User: How can a nanobody grip a site where exposed aromatic and methionine side chains lie among lysines and arginine? It has to cover the oily patches while accommodating the charges. The target is a bacterial DM2 domain-containing protein.

Target sequence: MAKKSTTSTTRKPNAALMKPVQPDEALAKIVGSTPLPRGELTKKLWDYIKKHKLQDETKKTNINADENLKVVFGGKKQVTMFEMTKLVSGHVK

Starting nanobody: EVQVVESGGGLVQPGGSLRLSCAASGFILQGFGRWVGWYRQAPGNQHERVAIIFGEDISDYPDSVKGRFTISRDNAKNTGYLQMNSLKSEDTAVYYCAAQDLAYQSEKYWGQGTQVTVSS

The two are predicted to dock like this:
């Protein structure tokens, strides 16, 4: 498959992904309500997870929900790191 | 342009070892929400993930390779590695490096693959 110049457009995909996003009310309890880039959101999310010891002790790619994260996780008590990123994405605007 | 490029494949006898490398350019492997991983595909089969390491330094493996394969990442060289020990004939496959930035919802970046053949 021939993939040629994809940078001829007026903006790049990475630049669009760096724009601030707005956490909804549920996610704001974890990362705050101030708009922030997704990279900073992910950092704040992991700060919360580590502070509250929410990584599963046996399978560290699993994240256990506390009261606040359970709302973000759609009621699930445990999700993988892949699932968590998808679920969190549904809580930003 | 993002590229990930595999190297280190080859022919090895059962019980032998190989170390695969995944050099990334245009994409920094270190960072929260990022991962690099290794997939393999034998003829007639679907892709199977055999190792993954996240920017949080959490790694995971399927039971078929656990204890034999080890994934690592050298952040200074922006390169991921897969150490494959105690190789078996059923490990014969094309091995692909993949990487993604989940925090920025990037596409998956795939290498072209490197052949690993375990045969007498």
């Amino acid at each position: 498959m021939a993939k040629k110049s994809t940078t001829s457009t007026t903006r790049k995909p990475n630049a669009a992904l760096m724009k601030p996003v707005q956490p909804d009310e549920a996610l704001a309890k974890i990362v705050g309500s101030t708009p922030l880039p997704r990279g900073e959101l992910t950092k704040k999310l992991w700060d919360y997870i580590k502070k509250h010891k929410l990584q599963d002790e046996t399978k560290k790619t699993n994240i256990n929900a506390d009261e606040n994260l359970k709302v973000v996780f759609g009621g699930k008590k445990q999700v993988t790191m892949f699932e968590m990123t998808k679920l969190v994405s549904g809580h930003v605007k | 342009e993002v590229q990930v490029v595999e190297s280190g494949g080859g022919l090895v006898q059962p019980g032998g070892s190989l170390r695969l490398s995944c050099a990334a350019s245009g994409f920094i492997l270190q960072g929260f929400g990022r991962w690099v991983g290794w997939y393999r595909q034998a003829p007639g089969n679907q892709h199977e993930r055999v190792a993954i390491i996240f920017g949080e330094d959490i790694s995971d493996y399927p039971d078929s390779v656990k204890g034999r394969f080890t994934i690592s990442r050298d952040n200074a060289k922006n390169t991921g590695y897969l150490q494959m020990n105690s190789l078996k004939s059923e490990d014969t496959a094309v091995y692909y490096c993949a990487a993604q930035d989940l925090a920025y919802q990037s596409e998956k970046y795939w290498g072209q693959g490197t052949q690993v053949t375990v045969s007498s």

Model: The starting design, our first reference, lays hydrophobic side chains against the target's helical Trp46, Met81 and Phe82, while CDR2 also reaches a lysine-bearing loop. All structures and binding effects here are computed predictions, with no experimental measurement behind them. Numbering is sequential along each chain and follows no antibody scheme.

User: What does Asp60→Asn do in the binder's CDR2?

Model: It scores below the reference. Asp60 forms a salt bridge with target Lys59, which a neutral amide cannot do. The candidate has no reliable pose, so the cause remains uncertain.

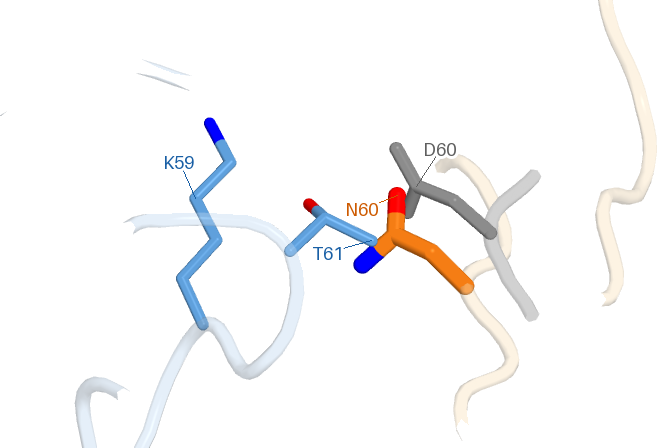
Asp60→Asn beside target Lys59 and Thr61, with the old side chain gray, the new one orange and target residues blue. Here and below, any dashes link polar atoms that lie close in one sampled model; the description keeps to bonds found in a majority of the models.

User: And Glu56→Asp, in the same loop?

Model: This is computed to be unfavorable. Glu56 rests against target Trp46 and hydrogen-bonds to it. Aspartate keeps the charge but is one carbon shorter and may not reach, though its placement is unresolved.

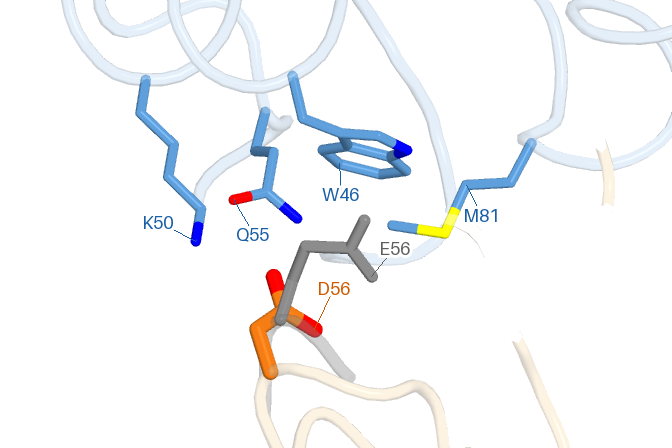
Glu56→Asp with target Trp46, Lys50, Gln55 and Met81.

User: How does Leu102→Ser fare in CDR3?

Model: It scores below the reference. Leu102 lies against target Phe82 and Thr85. No dependable pose emerges, but small, polar serine probably covers that patch poorly.

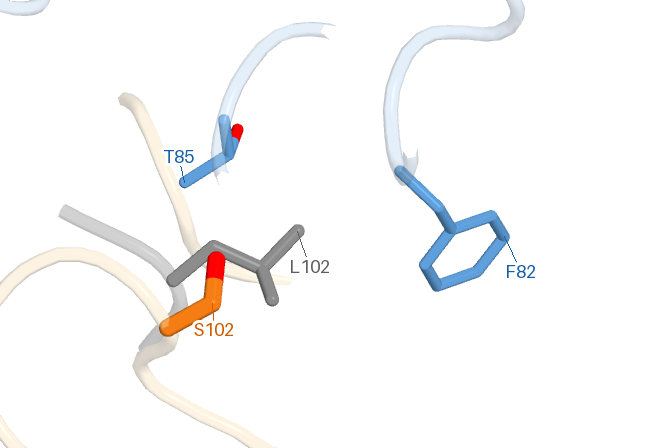
Leu102→Ser overlaid on the reference pose, near target Phe82 and Thr85.

User: What about Asp60→Ser?

Model: It scores about level with the reference, which stays. The bridge to target Lys59 goes, and serine only grazes target Lys60 and Thr61. The binder shifts: its Trp35 gains target Met81, its Ile52 gains target Thr61, and its Phe54 trades target Phe82 for Trp46. That repacking may compensate, so the bridge appears dispensable.

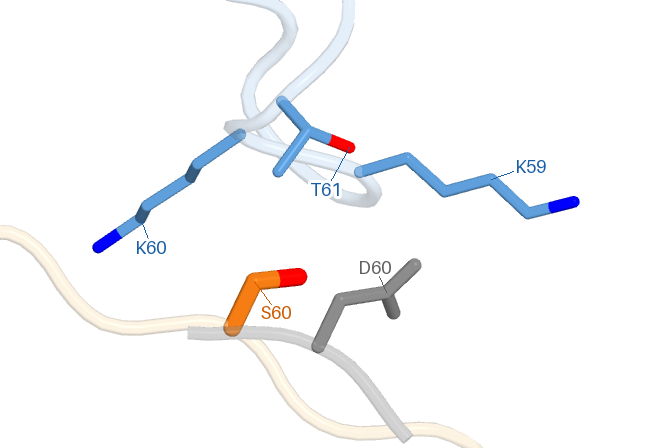
Asp60→Ser with target Lys59, Lys60 and Thr61.

User: And Asp60→Thr?

Model: Threonine is computed to be unfavorable, and the binder cannot be placed with confidence. Since serine also lacks the charge, losing the salt bridge is an incomplete explanation. Threonine's extra methyl may fit awkwardly.

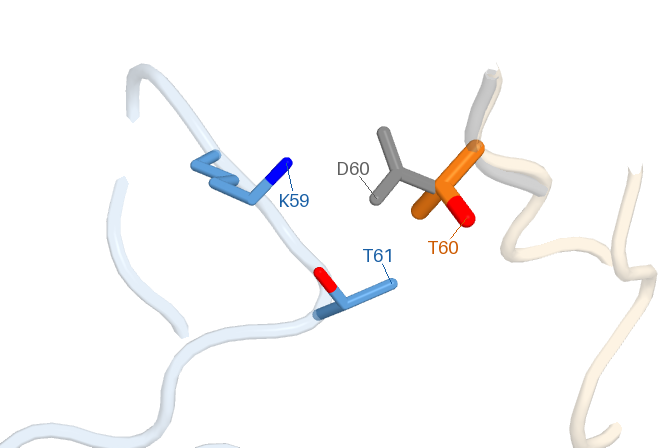
Asp60→Thr overlaid on the reference pose, near target Lys59 and Thr61.

User: What happens with Tyr104→Asp in CDR3?

Model: The candidate scores below the reference. Tyr104 covers target Leu17 and Gly39, where glycine leaves room for a ring against the helix. A short carboxylate probably cannot replace that contact, although the new geometry is uncertain.

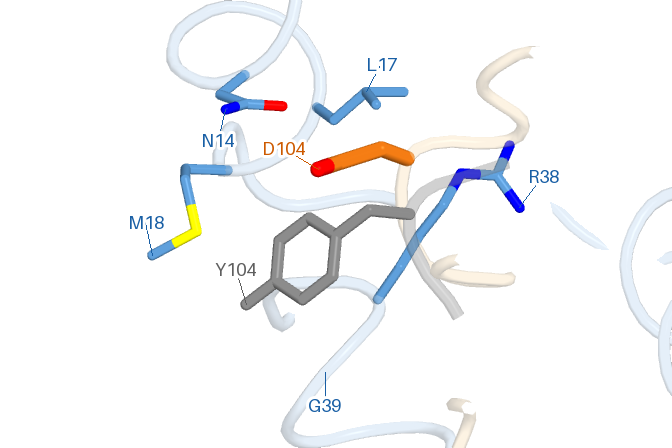
Tyr104→Asp overlaid on the reference pose, near target Leu17, Met18, Arg38 and Gly39.

User: How about Leu102→Phe?

Model: It is computed to be unfavorable, with no trustworthy pose. Hydrophobicity alone seems insufficient beside target Phe82 and Thr85, where a rigid ring may fit less well than branched leucine.

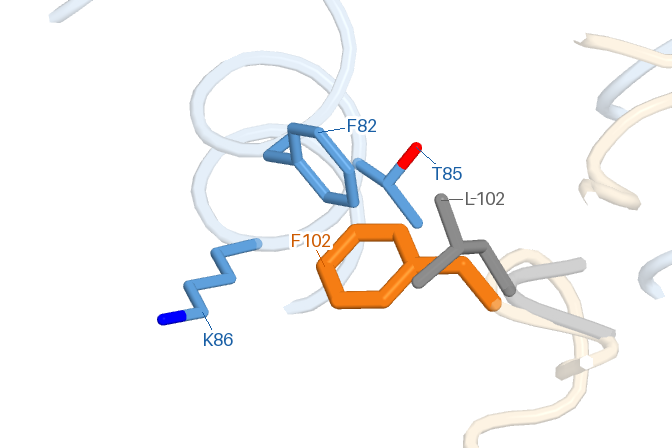
Leu102→Phe overlaid on the reference pose, near target Phe82, Thr85 and Lys86.

User: What does Ser59→Asn do in CDR2?

Model: It scores about the same as the reference and is not kept. The pose moves, but either side chain only brushes target Thr61, suggesting that this position contributes little.

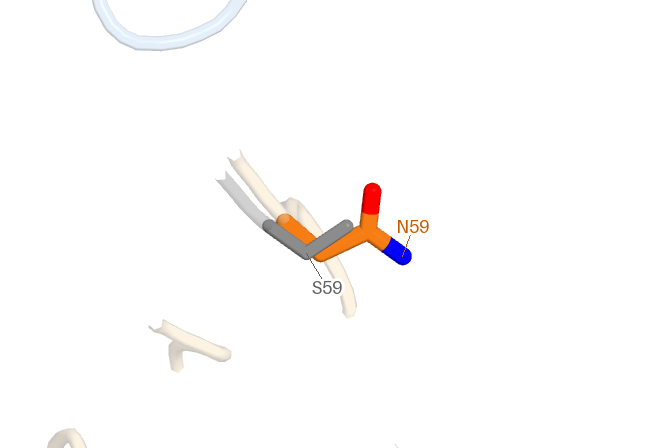
Ser59→Asn, with no target residue near enough to draw.

User: And Ile52→Leu, also in CDR2?

Model: The computed effect is roughly neutral, so isoleucine stays. Leucine keeps the contact with target Phe82 and adds Met81, while a shift moves binder Phe54 from target Phe82 to Trp46. Either aliphatic shape seems acceptable.

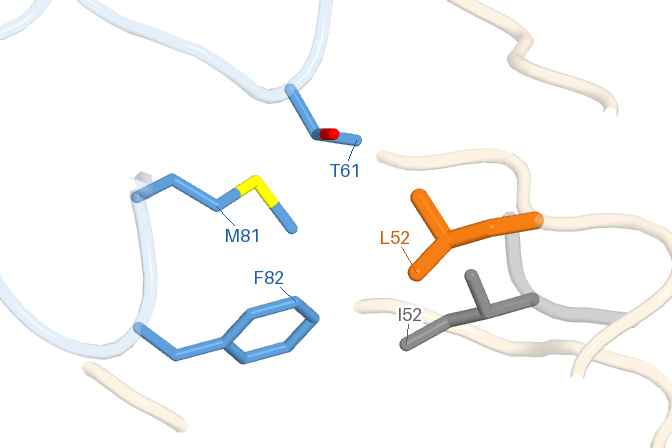
Ile52→Leu with target Thr61, Met81 and Phe82.

User: What about Tyr104→Glu?

Model: It scores on a par with the reference and is not adopted. Ring contacts with target Leu17 and Gly39 give way to packing and a salt bridge with target Arg38, and the shifted binder brings its Phe32 against target Thr42. Glutamate's extra length may permit an exchange that aspartate cannot manage.

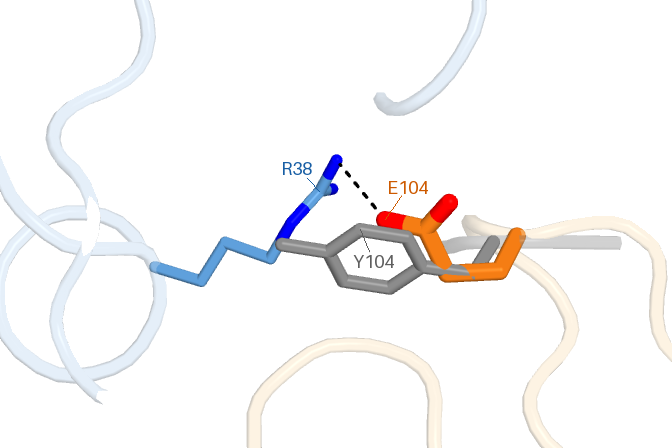
Tyr104→Glu beside target Arg38, with the old binder overlaid on the new pose.

User: How does Trp35→Ser fare in CDR1?

Model: It scores below the reference. Trp35 sets its broad indole against target Phe82. Serine presumably gives up that nonpolar contact, though the modelled complex is too uncertain to show it.

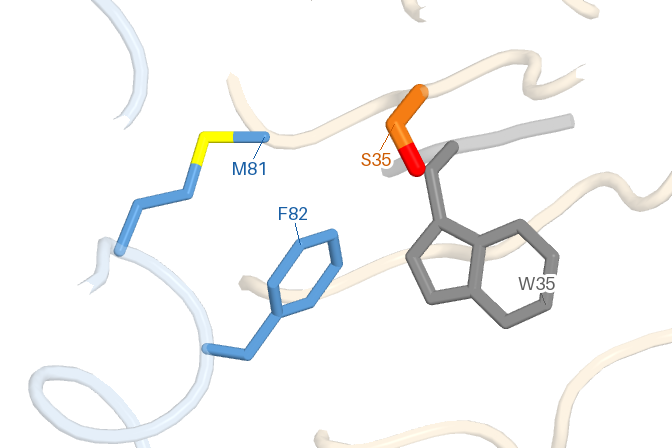
Trp35→Ser with target Met81 and Phe82.

User: And Phe54→His in CDR2?

Model: This mutation is computed to be unfavorable. Phe54 sits against target Met81 and Phe82, which probably suit a smaller, more polar ring less well. No clear binding arrangement is predicted.

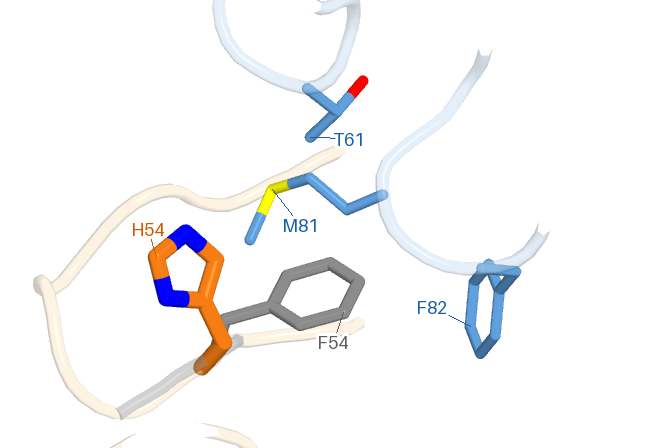
Phe54→His overlaid on the reference pose, near target Thr61, Met81 and Phe82.

User: What does Phe32→Tyr do in CDR1?

Model: It scores far above the reference and replaces it. Both rings contact target Lys43 and Trp46, but the pose changes. Binder Trp35 gains target Met81, binder Ile52 gains target Thr61, and binder Phe54 leaves target Phe82 for Trp46, which binder Ile58 releases. The hydroxyl may suit this partly polar surface, but it shows no new hydrogen bond. The Asp60→Ser candidate repacks similarly without benefit, so these contacts do not fully explain the gain.

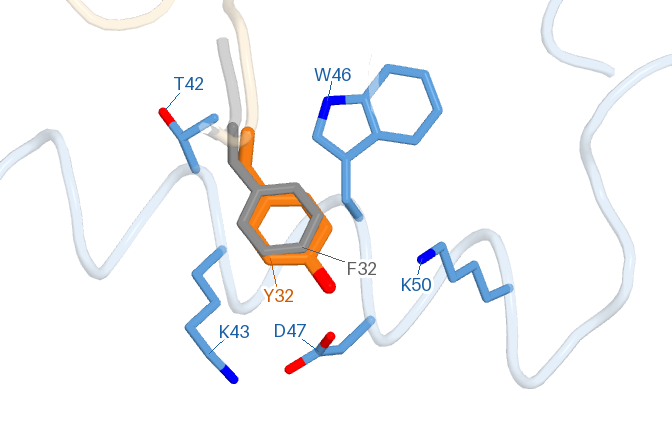
Phe32→Tyr with target Thr42, Lys43, Trp46, Asp47 and Lys50.

User: With Tyr32 in the binder, what about Leu102→Tyr?

Model: It is computed to be strongly unfavorable. Leu102 now touches target Met81, Phe82 and Thr85, whereas tyrosine keeps only Thr85. The binder moves, and its Phe54 loses target Lys60. Together with serine and phenylalanine, this suggests a spot sized for a medium aliphatic group.

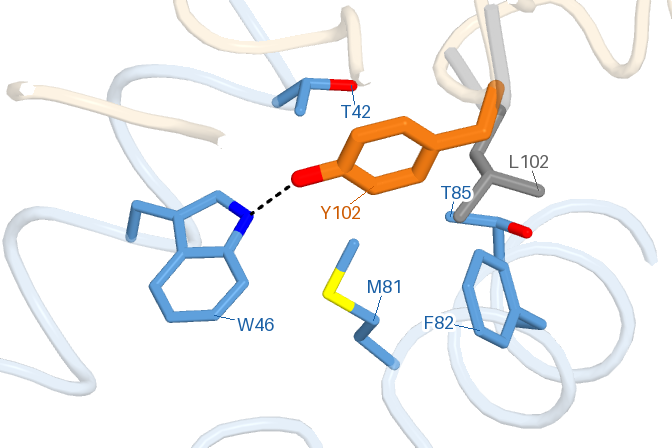
Leu102→Tyr with target Met81, Phe82, Thr85 and their neighbors.

User: And Glu56→Thr?

Model: That scores far below the reference, in which Glu56 forms a salt bridge with target Lys50. Threonine instead leans on target Trp46, while binder Phe54 loses target Trp46 and Lys60. Given the aspartate result, both reach and charge may matter.

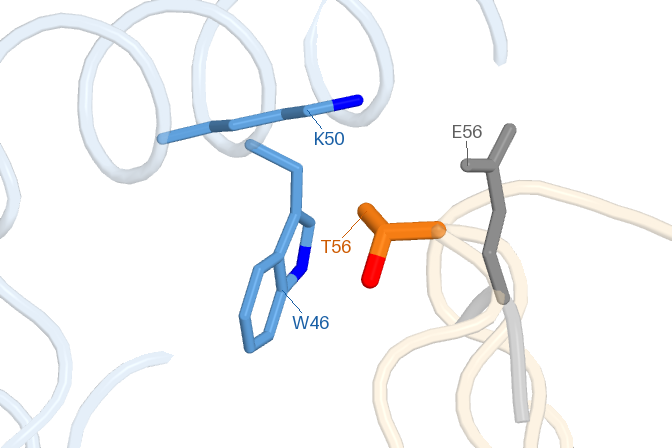
Glu56→Thr with target Trp46 and Lys50.

User: What happens with Gly55→Asn in CDR2?

Model: It is computed to be strongly favorable and joins Tyr32 in the reference. Glycine makes no consistent target contact, whereas asparagine settles against target Trp46. Covering more of that indole plausibly outweighs binder Phe54 losing target Lys60.

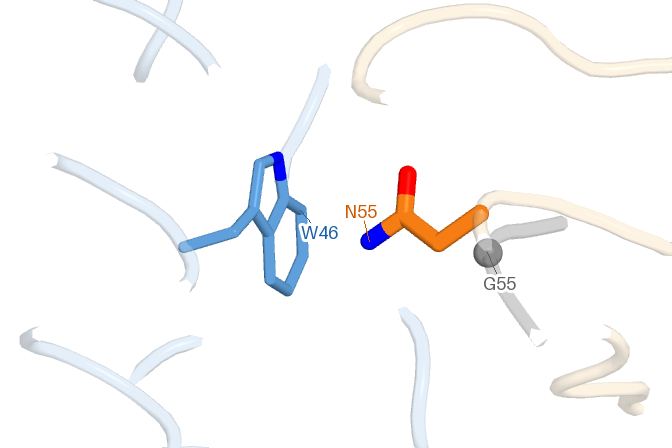
Gly55→Asn beside target Trp46.

User: How does Ile52→Arg fare?

Model: This candidate scores far below the reference. Isoleucine contacts target Thr61 and Phe82, and arginine retains only Phe82. In the altered pose, binder Trp35 loses target Met81, binder framework Arg49 loses target Phe82, and binder Phe54 slips from target Trp46 to Phe82. A long, charged side chain probably disrupts a cluster that accepts isoleucine or leucine.

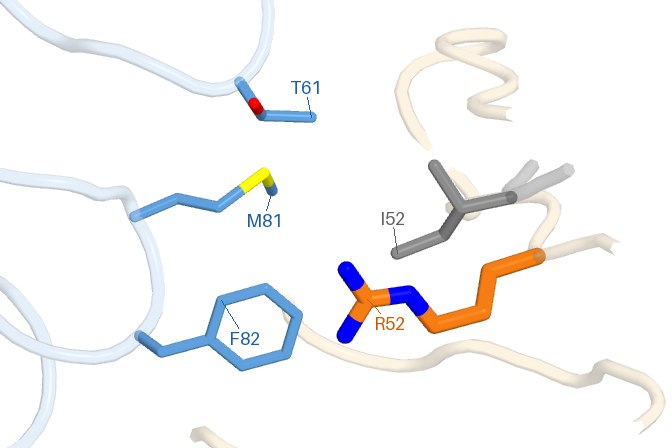
Ile52→Arg with target Thr61, Met81 and Phe82.

User: What about Ile58→Asp in CDR2?

Model: It scores above the reference and is carried forward. Isoleucine lies against target Gln55 and Lys60, both polar. Aspartate hydrogen-bonds to that glutamine and forms a salt bridge with target Lys50, apparently a better chemical match. As the pose adjusts, binder Glu56 gives up its own bridge to that lysine and binder Ile52 loses target Thr61. Meanwhile, binder Phe54 regains target Lys60 and binder Tyr104 adds target Met18.

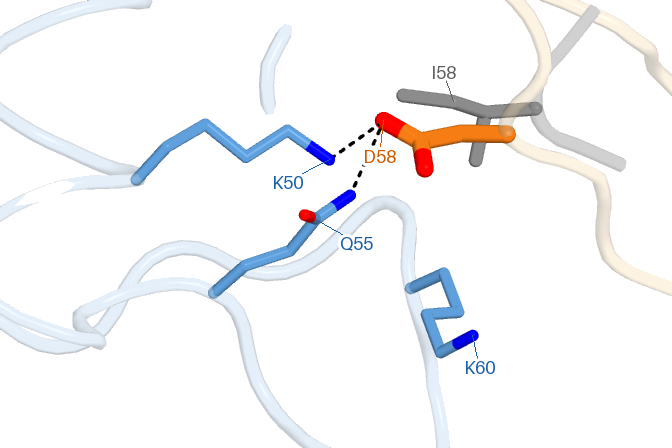
Ile58→Asp with target Lys50, Gln55 and Lys60.

User: And Gly33→Asp in CDR1?

Model: It is computed to be strongly unfavorable, so glycine stays. Gly33 only skims target Thr42 and Trp46. Aspartate presses against that threonine, but the binder shifts, and its Tyr32, Ala103 and Tyr104 lose target Trp46, Thr42 and Met18, respectively. Glycine's small size or backbone freedom may let those residues seat properly.

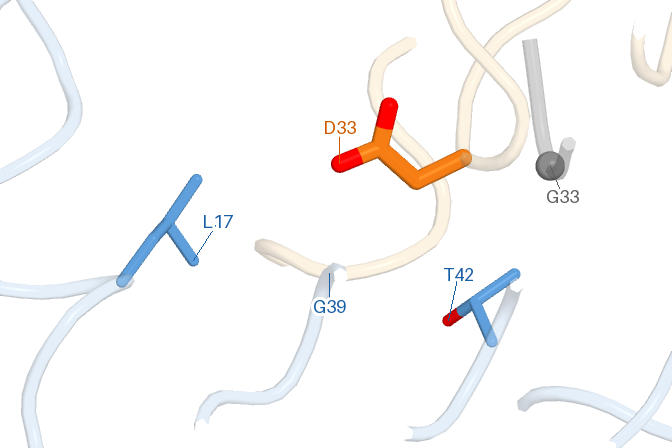
Gly33→Asp with target Leu17, Gly39 and Thr42.

User: Which candidate ranks highest overall?

Model: The one carrying Phe32→Tyr/Gly55→Asn/Ile58→Asp, which scores far above the start and has a confidently predicted interface.

Its sequence: EVQVVESGGGLVQPGGSLRLSCAASGFILQGYGRWVGWYRQAPGNQHERVAIIFNEDDSDYPDSVKGRFTISRDNAKNTGYLQMNSLKSEDTAVYYCAAQDLAYQSEKYWGQGTQVTVSS

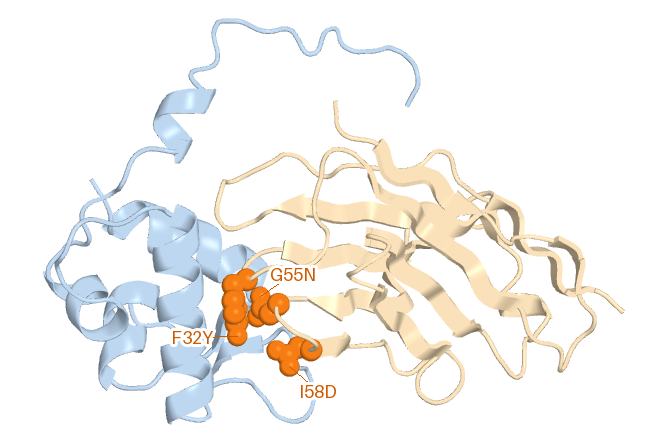
The whole final complex, with the target pale blue, the binder pale orange and the side chains of Phe32→Tyr/Gly55→Asn/Ile58→Asp as orange spheres.

User: What does this target want from a binder?

Model: The predictions favor a closely fitted nonpolar center. Around target Met81 and Phe82, that means the binder's aromatic Trp35 and Phe54, isoleucine or leucine at 52, and leucine at 102. Target Trp46 is best covered by binder Tyr32, Phe54 and Asn55 together.

At the polar edge, they favor binder Asp58 facing target Lys50 and Gln55, with glutamate kept at binder position 56. Binder Tyr104 covers target Leu17, Met18, Arg38 and Gly39, and binder Gln105, never varied, hydrogen-bonds to target Ser89. In the starting binder, serine at 60 and glutamate at 104 are tolerated alternatives.

They disfavor shrinking the binder's Trp35 or Glu56, and placing arginine at 52, histidine at 54, asparagine or threonine at 60, or serine or an aromatic ring at 102. Aspartate is also disfavored at binder positions 33 and 104: even on this lysine-rich target, added negative charge appears to fit only where it reaches a partner without unseating its neighbors.